The target is a DNA-binding protein from Verrucomicrobiota, or possibly one domain of it.

Target sequence: MKLPLLAFVAVLSLATARAETPTYTAADAAKHVGETATVTDKVEGAYQAKGGNIFLNMGGTHPNAPFTAFIPSTSAEKFPDFKKMEGATISVTGKITAHKDKAEIVVRDPEQLTVKDAAADKGEGEKTEPNKTEEASPSPAAP

The site comprises target strand residues Tyr47, Ala49, Asn53, Phe55, Asn57, Phe70, His99, Glu104 and Val106, loop residues Lys50, Gly51, His62, Pro72 and Lys100, and helical residues Ser73 and Thr74. A 67-residue minibinder engages it through its first two helices and their connecting loop.

Starting binder sequence: MTVERLVNELVDESYLKYRMTIEEDEEIYEMGKELLDEMKREGELTPEEFRKRFLEMRARFVKKYLQ

This is the structural model for those sequences.
Amino acid sequence: MKLPLLAFVAVLSLATARAETPTYTAADAAKHVGETATVTDKVEGAYQAKGGNIFLNMGGTHPNAPFTAFIPSTSAEKFPDFKKMEGATISVTGKITAHKDKAEIVVRDPEQLTVKDAAADKGEGEKTEPNKTEEASPSPAAP
Amino acid sequence: MTVERLVNELVDESYLKYRMTIEEDEEIYEMGKELLDEMKREGELTPEEFRKRFLEMRARFVKKYLQ
């Protein structure tokens, strides 16, 4: 039963040799189906289906999101905080596949996801009006 | 390993293999759960038999939509 130490070493070496995976936006991902890459964009919706499969729609809202990070239900226990990703900018690394006319990455390992811009403003620092906007010059006439 | 975990594995695999919609994903899950309950009542619940019957059910479902 003690097999293939060689295989493990080789895999580790490959990981080091590929330090630079390309990075795309969610809208761009469909042009790169078949590549192993990182897709970085805002999560516009985080949904868990009845069976436990998790869908992180990125770069757009359902049903028009151009890219989805799919977490199989059998891996969902590793992502107990997936709802916190809604509204955040995340990076998803893996093989870009086609799913109908959209792009998708299957995420089974938390190392495939990195939160780049957590919901720092999802705290309660924001009271319904974005007081800190650079567009504050236009003044809050709208609401 | 419980057959309930097998339901999840088969549903995950089905979603990916057939590029299912979220709606189809949930429907296949519900059908798998119903099959599980039926087989529990029959006393015929083994992973191999469940997989066989699940795949037969899935084939009919897929044929209905791909056909």

Each mutant carries substitutions in the binder and is compared with the parent sequence, the best design up to that point. All structures and binding effects come from computation, not measurement.

## Mutant 1: Y15I

For Y15I, the predicted binding verdict is strongly unfavorable. In helix 1, binder Tyr15 lies against target Phe55, Phe70 and His99 and hydrogen-bonds to Glu104. The mutant cannot be placed reliably, plausibly because isoleucine supplies neither the broad ring nor the hydroxyl.

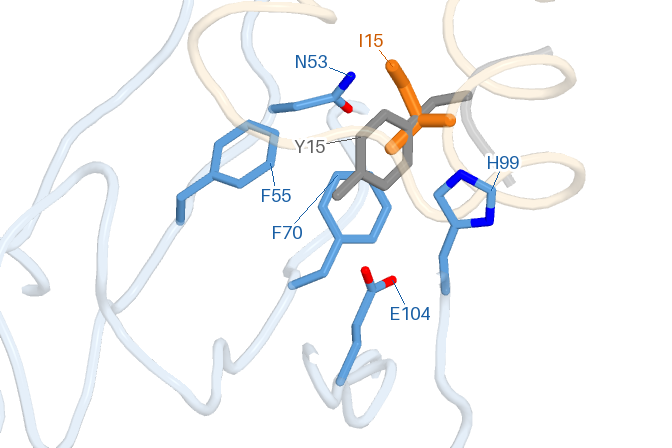
Y15I, with the old side chain gray, the new one orange, and target Asn53, Phe55, Phe70, His99 and Glu104 blue. Only one of the repeated predictions is pictured each time, with dashes for its possible hydrogen bonds; a bond that most other predictions lack is treated as absent in the text.

## Mutant 2: L16R and I22R

The L16R/I22R mutant is expected to be less able to bind. Binder Arg16 keeps target Phe70 but loses Val106 and sits near the like-charged Arg108. Binder Arg22 still meets target Tyr47, Phe55 and His62, while binder Asp12 loses hydrogen bonds to target Ser73 and Thr74. Charge may suit these hydrophobic positions poorly, although neither substitution is tested alone.

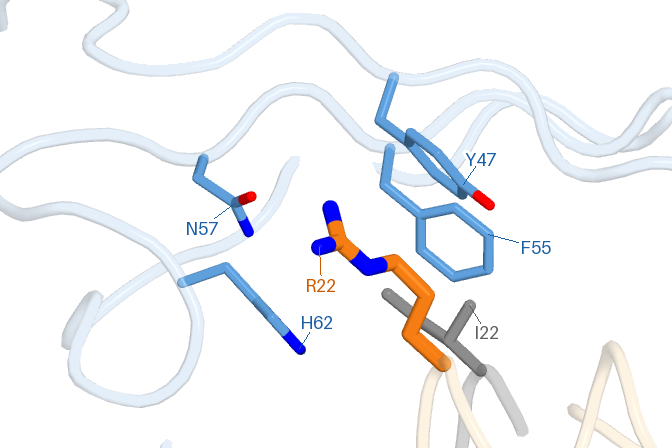
I22R beside target Tyr47, Phe55, Asn57 and His62.

## Mutant 3: N8A and L16F

Consider N8A with L16F, which worsens modelled binding. Binder position 8 only grazes the target before and after, and Phe16 reaches target Phe70 and Val106 as leucine does. The larger ring thus gains no new partner, and binder Asp12 loses a hydrogen bond to target Thr74.

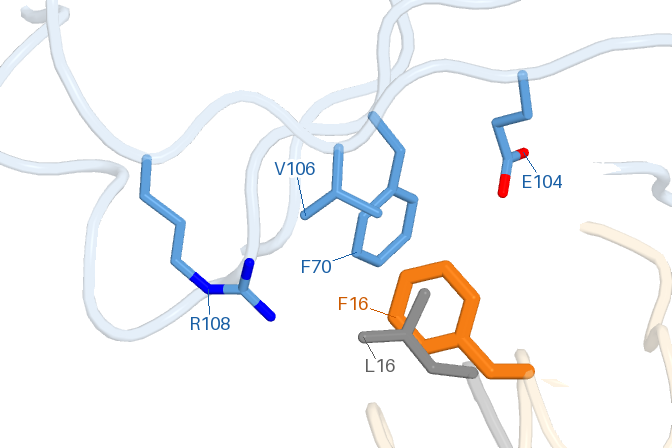
L16F beside target Phe70, Glu104, Val106 and Arg108.

## Mutant 4: E9T and E26M

For E9T with E26M, the computed verdict is neutral, and the parent sequence stays. Binder position 9 remains peripheral. In helix 2, Glu26 hydrogen-bonds to target Tyr47 and the Lys50 backbone, whereas Met26 merely brushes target Ala49. Binder Asp12 also loses a bond to target Thr74. The contacts do not explain why these losses cost so little.

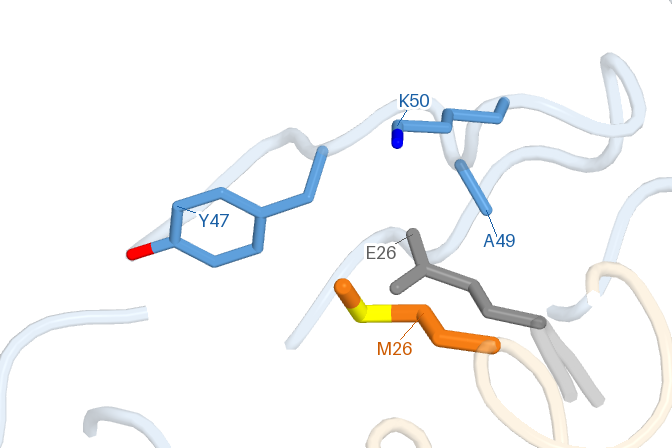
E26M beside target Tyr47, Ala49 and Lys50.

## Mutant 5: D25E and E26F

The D25E/E26F mutant is predicted to be far less able to bind. In the parent sequence, binder Asp25 hydrogen-bonds to target Asn53, and binder Glu26 to target Tyr47 and Lys50. No dependable arrangement emerges for the mutant. A longer acid beside a bulky ring may fit this surface poorly.

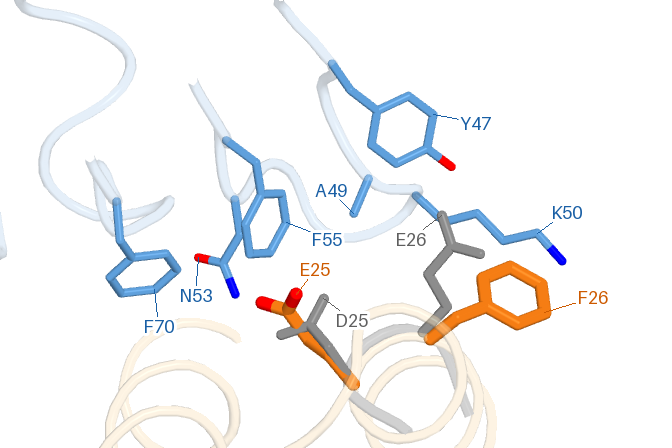
E26F and D25E laid onto the parent pose, with target Tyr47, Ala49, Lys50, Asn53, Phe55 and Phe70.

## Mutant 6: N8K and M20L

Consider N8K with M20L, which improves predicted binding. Binder Lys8 rests against target Ser73, which the shorter asparagine hardly reaches. In the binder loop, Leu20 preserves methionine's backbone hydrogen bond to target His99. Either substitution could supply the gain, and both enter the parent sequence.

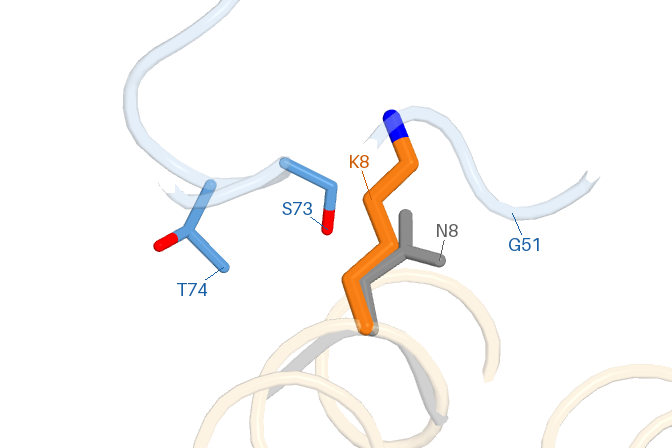
N8K beside target Gly51, Ser73 and Thr74.

## Mutant 7: D25E

For D25E alone, the modelled verdict is unfavorable. Binder Glu25 still hydrogen-bonds to target Asn53, but target Thr74 loses its contact with binder Arg5 and a bond to binder Asp12, and binder Glu26 no longer packs against target Lys50. The extra methylene probably preserves the local bond at the expense of the fit elsewhere.

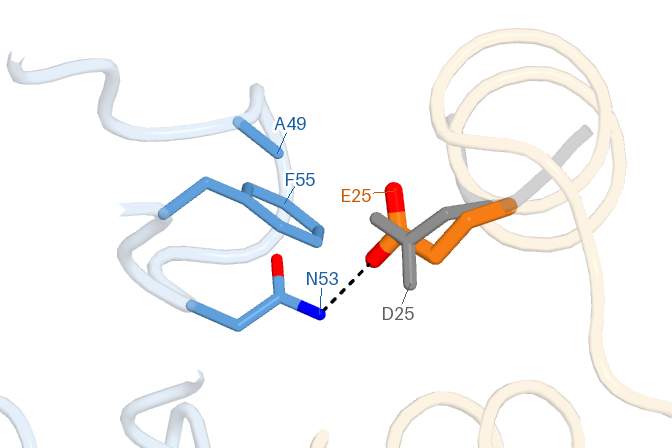
D25E beside target Ala49, Asn53 and Phe55.

## Mutant 8: Y15M and D25F

The Y15M/D25F mutant is expected to bind much less well. It removes the binder ring that meets target Phe55, Phe70 and His99, together with the carboxylate that bonds to target Asn53. The resulting complex is too uncertain to describe, and either loss could be responsible.

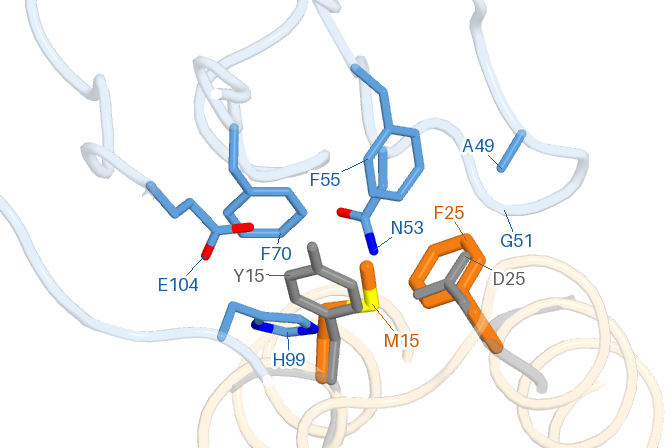
Y15M and D25F laid onto the parent pose, with target residues including Asn53, Phe55, Phe70, His99 and Glu104.

## Mutant 9: D12I

Consider D12I, which strengthens computed binding and joins the parent sequence. Binder Asp12 hydrogen-bonds to target Ser73 and Thr74. Isoleucine gives up those bonds but lies against target Phe70, Pro72 and Thr74. A branched hydrocarbon likely suits the phenyl and proline rings and avoids the cost of stripping water from a carboxylate.

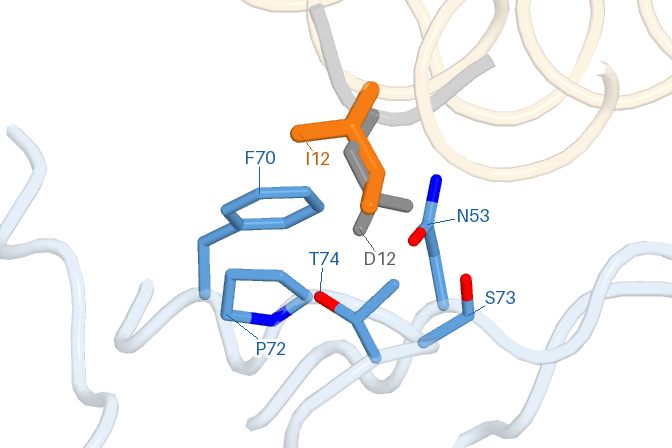
D12I beside target Asn53, Phe70, Pro72, Ser73 and Thr74.

## Mutant 10: I12N and L20M

For I12N with L20M, the predicted verdict is unfavorable. Binder Asn12 hydrogen-bonds to target Asn53 and Thr74 and keeps Pro72, but loses Phe70. Binder Met20 retains the backbone bond to target His99. This fits a preference for nonpolar packing at position 12, although the return to methionine may contribute.

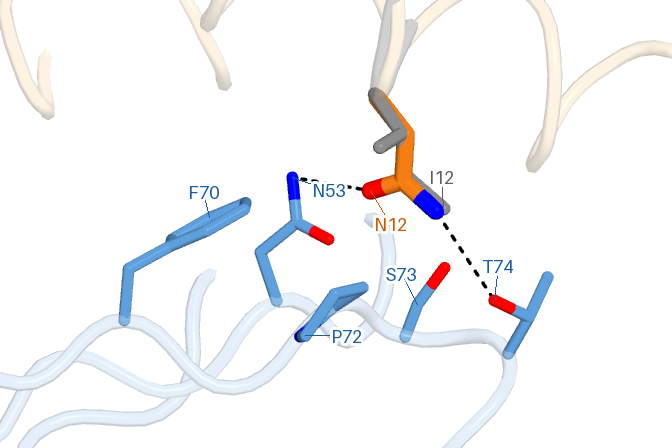
I12N beside target Asn53, Phe70, Pro72, Ser73 and Thr74.

## Mutant 11: I12K and D25W

The I12K/D25W mutant is modelled as far less able to bind, and its placement is unreliable. Lysine brings charge to the binder position facing target Phe70 and Pro72, while tryptophan replaces a small acid beside target Asn53 and Phe55. Buried charge and crowding are both plausible causes.

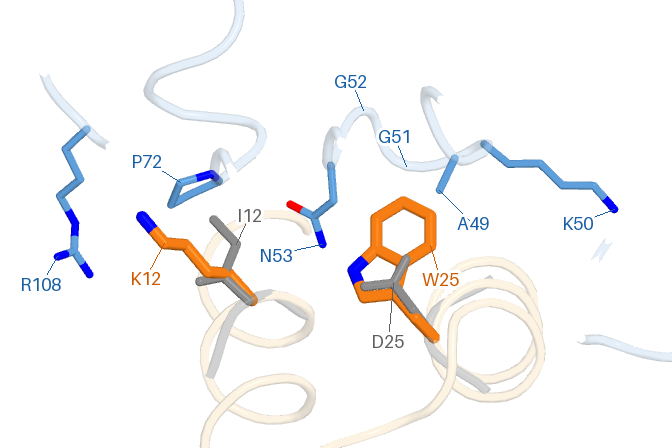
D25W and I12K laid onto the parent pose, with target residues including Ala49, Lys50, Asn53, Pro72 and Arg108.

## Mutant 12: E23S

Consider E23S, which greatly weakens predicted binding. Binder Glu23, in helix 2, hydrogen-bonds to target His62, whereas serine makes no lasting contact. The binder shifts, losing its Arg5 contact with target Thr74 and its Arg19 backbone bond to target His99. The long acid may therefore help orient the whole binder.

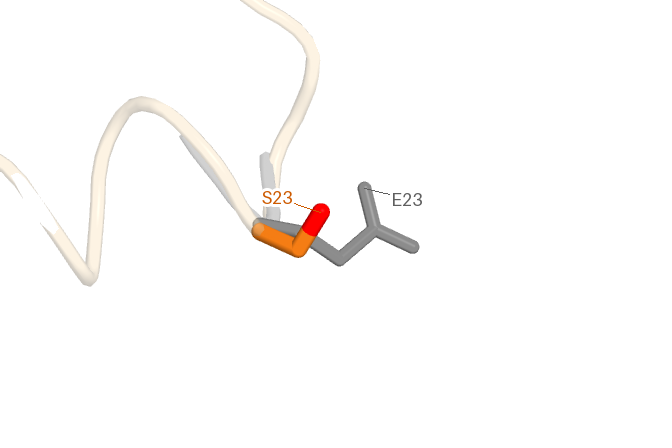
E23S with the old binder laid onto the new pose and no target residue near enough to draw.

## Mutant 13: K8N and R19G

For K8N with R19G, the computed verdict is neutral, and neither is retained. Binder Arg19 hydrogen-bonds to target Ala98, His99 and Lys100, whereas glycine only skims the last two. Binder Asn8 loosens the contact with target Ser73, and binder Arg5 leaves target Thr74. These contacts appear dispensable here, for reasons the structure does not reveal.

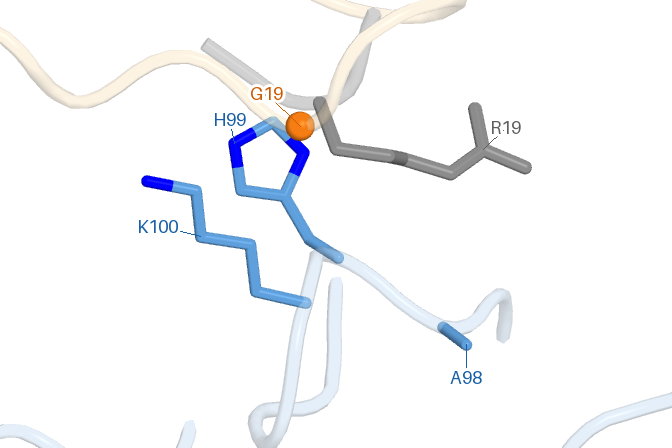
R19G beside target Ala98, His99 and Lys100.

## Mutant 14: Y29F and E30R

The Y29F/E30R mutant is expected to bind about as well as the parent sequence, which is kept. Binder Phe29 covers target Lys50 and Gly51 as tyrosine does, while binder Arg30 forfeits the salt bridge to target Lys50. Unless their effects cancel, neither the hydroxyl nor the ion pair seems to contribute much.

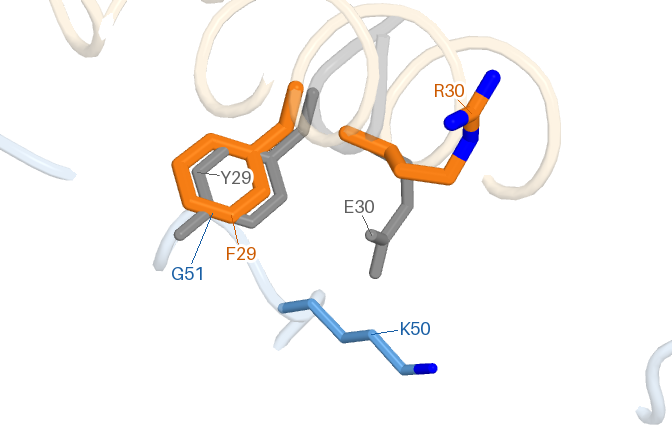
Y29F and E30R with target Lys50 and Gly51.

## Mutant 15: E23R and E30H

Consider E23R with E30H, which sharply worsens modelled binding and yields no trustworthy pose. The binder loses the acids that engage target His62 and Lys50. Since E23S alone is damaging and a mutant lacking Glu30 is tolerated, position 23 is the likelier cause.

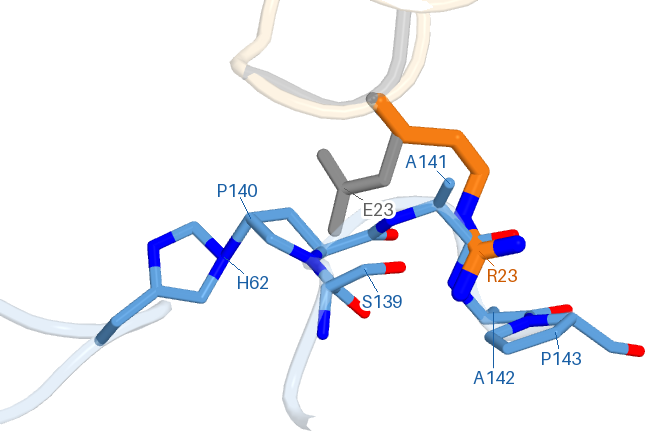
E23R laid onto the parent pose, with target His62 and Ser139 through Pro143.

## Mutant 16: R19S and P47L

For R19S with P47L, the predicted verdict is favorable, and both are carried forward. Binder Ser19 loses the bond to target Ala98 but stays against His99 and Lys100, hydrogen-bonding to each. Binder position 47, in helix 3, has no persistent target contact as either residue. A compact loop side chain or an altered helix might help, but the contacts do not explain the gain.

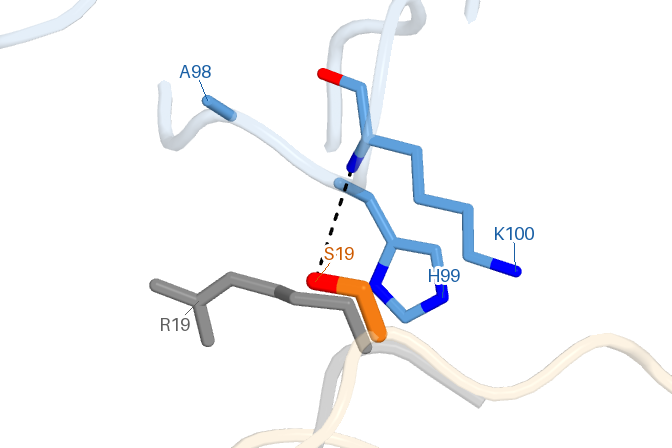
R19S beside target Ala98, His99 and Lys100.

## Mutant 17: R5Q and Y15L

The R5Q/Y15L mutant is predicted to be much less able to bind. Binder Leu15 keeps target Phe55 and Phe70 but loses His99 and Glu104. Binder Gln5 and Lys8 lose their packing around target Thr74, and binder Ser19 loses its backbone bond to target His99. New contacts of binder Ile22 and Glu23 with target Ala49 and His62 do not compensate. Given Y15I, the missing tyrosine is the probable main cause.

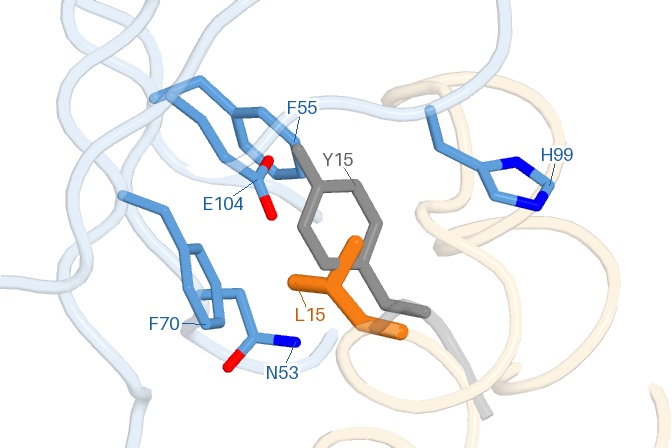
Y15L beside target Asn53, Phe55, Phe70, His99 and Glu104.

## Final design and target preferences

The best design carries N8K, D12I, R19S, M20L and P47L and is predicted to bind far better than the starting binder.

Final binder sequence: MTVERLVKELVIESYLKYSLTIEEDEEIYEMGKELLDEMKREGELTLEEFRKRFLEMRARFVKKYLQ

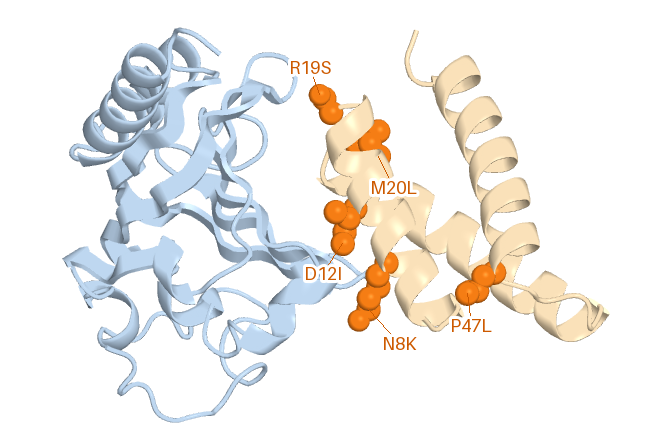
The final complex, with the target pale blue, the binder pale orange, and side chains that differ from the start as orange spheres.

In binder helix 1, the predictions favor Tyr15, whose ring meets target Phe55, Phe70 and His99 and whose hydroxyl can bond to Glu104. They also favor nonpolar Ile12 against target Phe70 and Pro72. In binder helix 2, they favor a long acid at position 23 for target His62 and a short one at position 25 for target Asn53.

Support for binder Leu16 and Ile22, and for Lys8, Ser19, Leu20 and Leu47, comes only from paired substitutions. Binder positions 26, 29 and 30 tolerate some change. The predictions argue against replacing Tyr15 with a nonaromatic side chain, shortening or reversing the charge of Glu23, enlarging Asp25, or bringing positive charge to the hydrophobic positions 12, 16 and 22.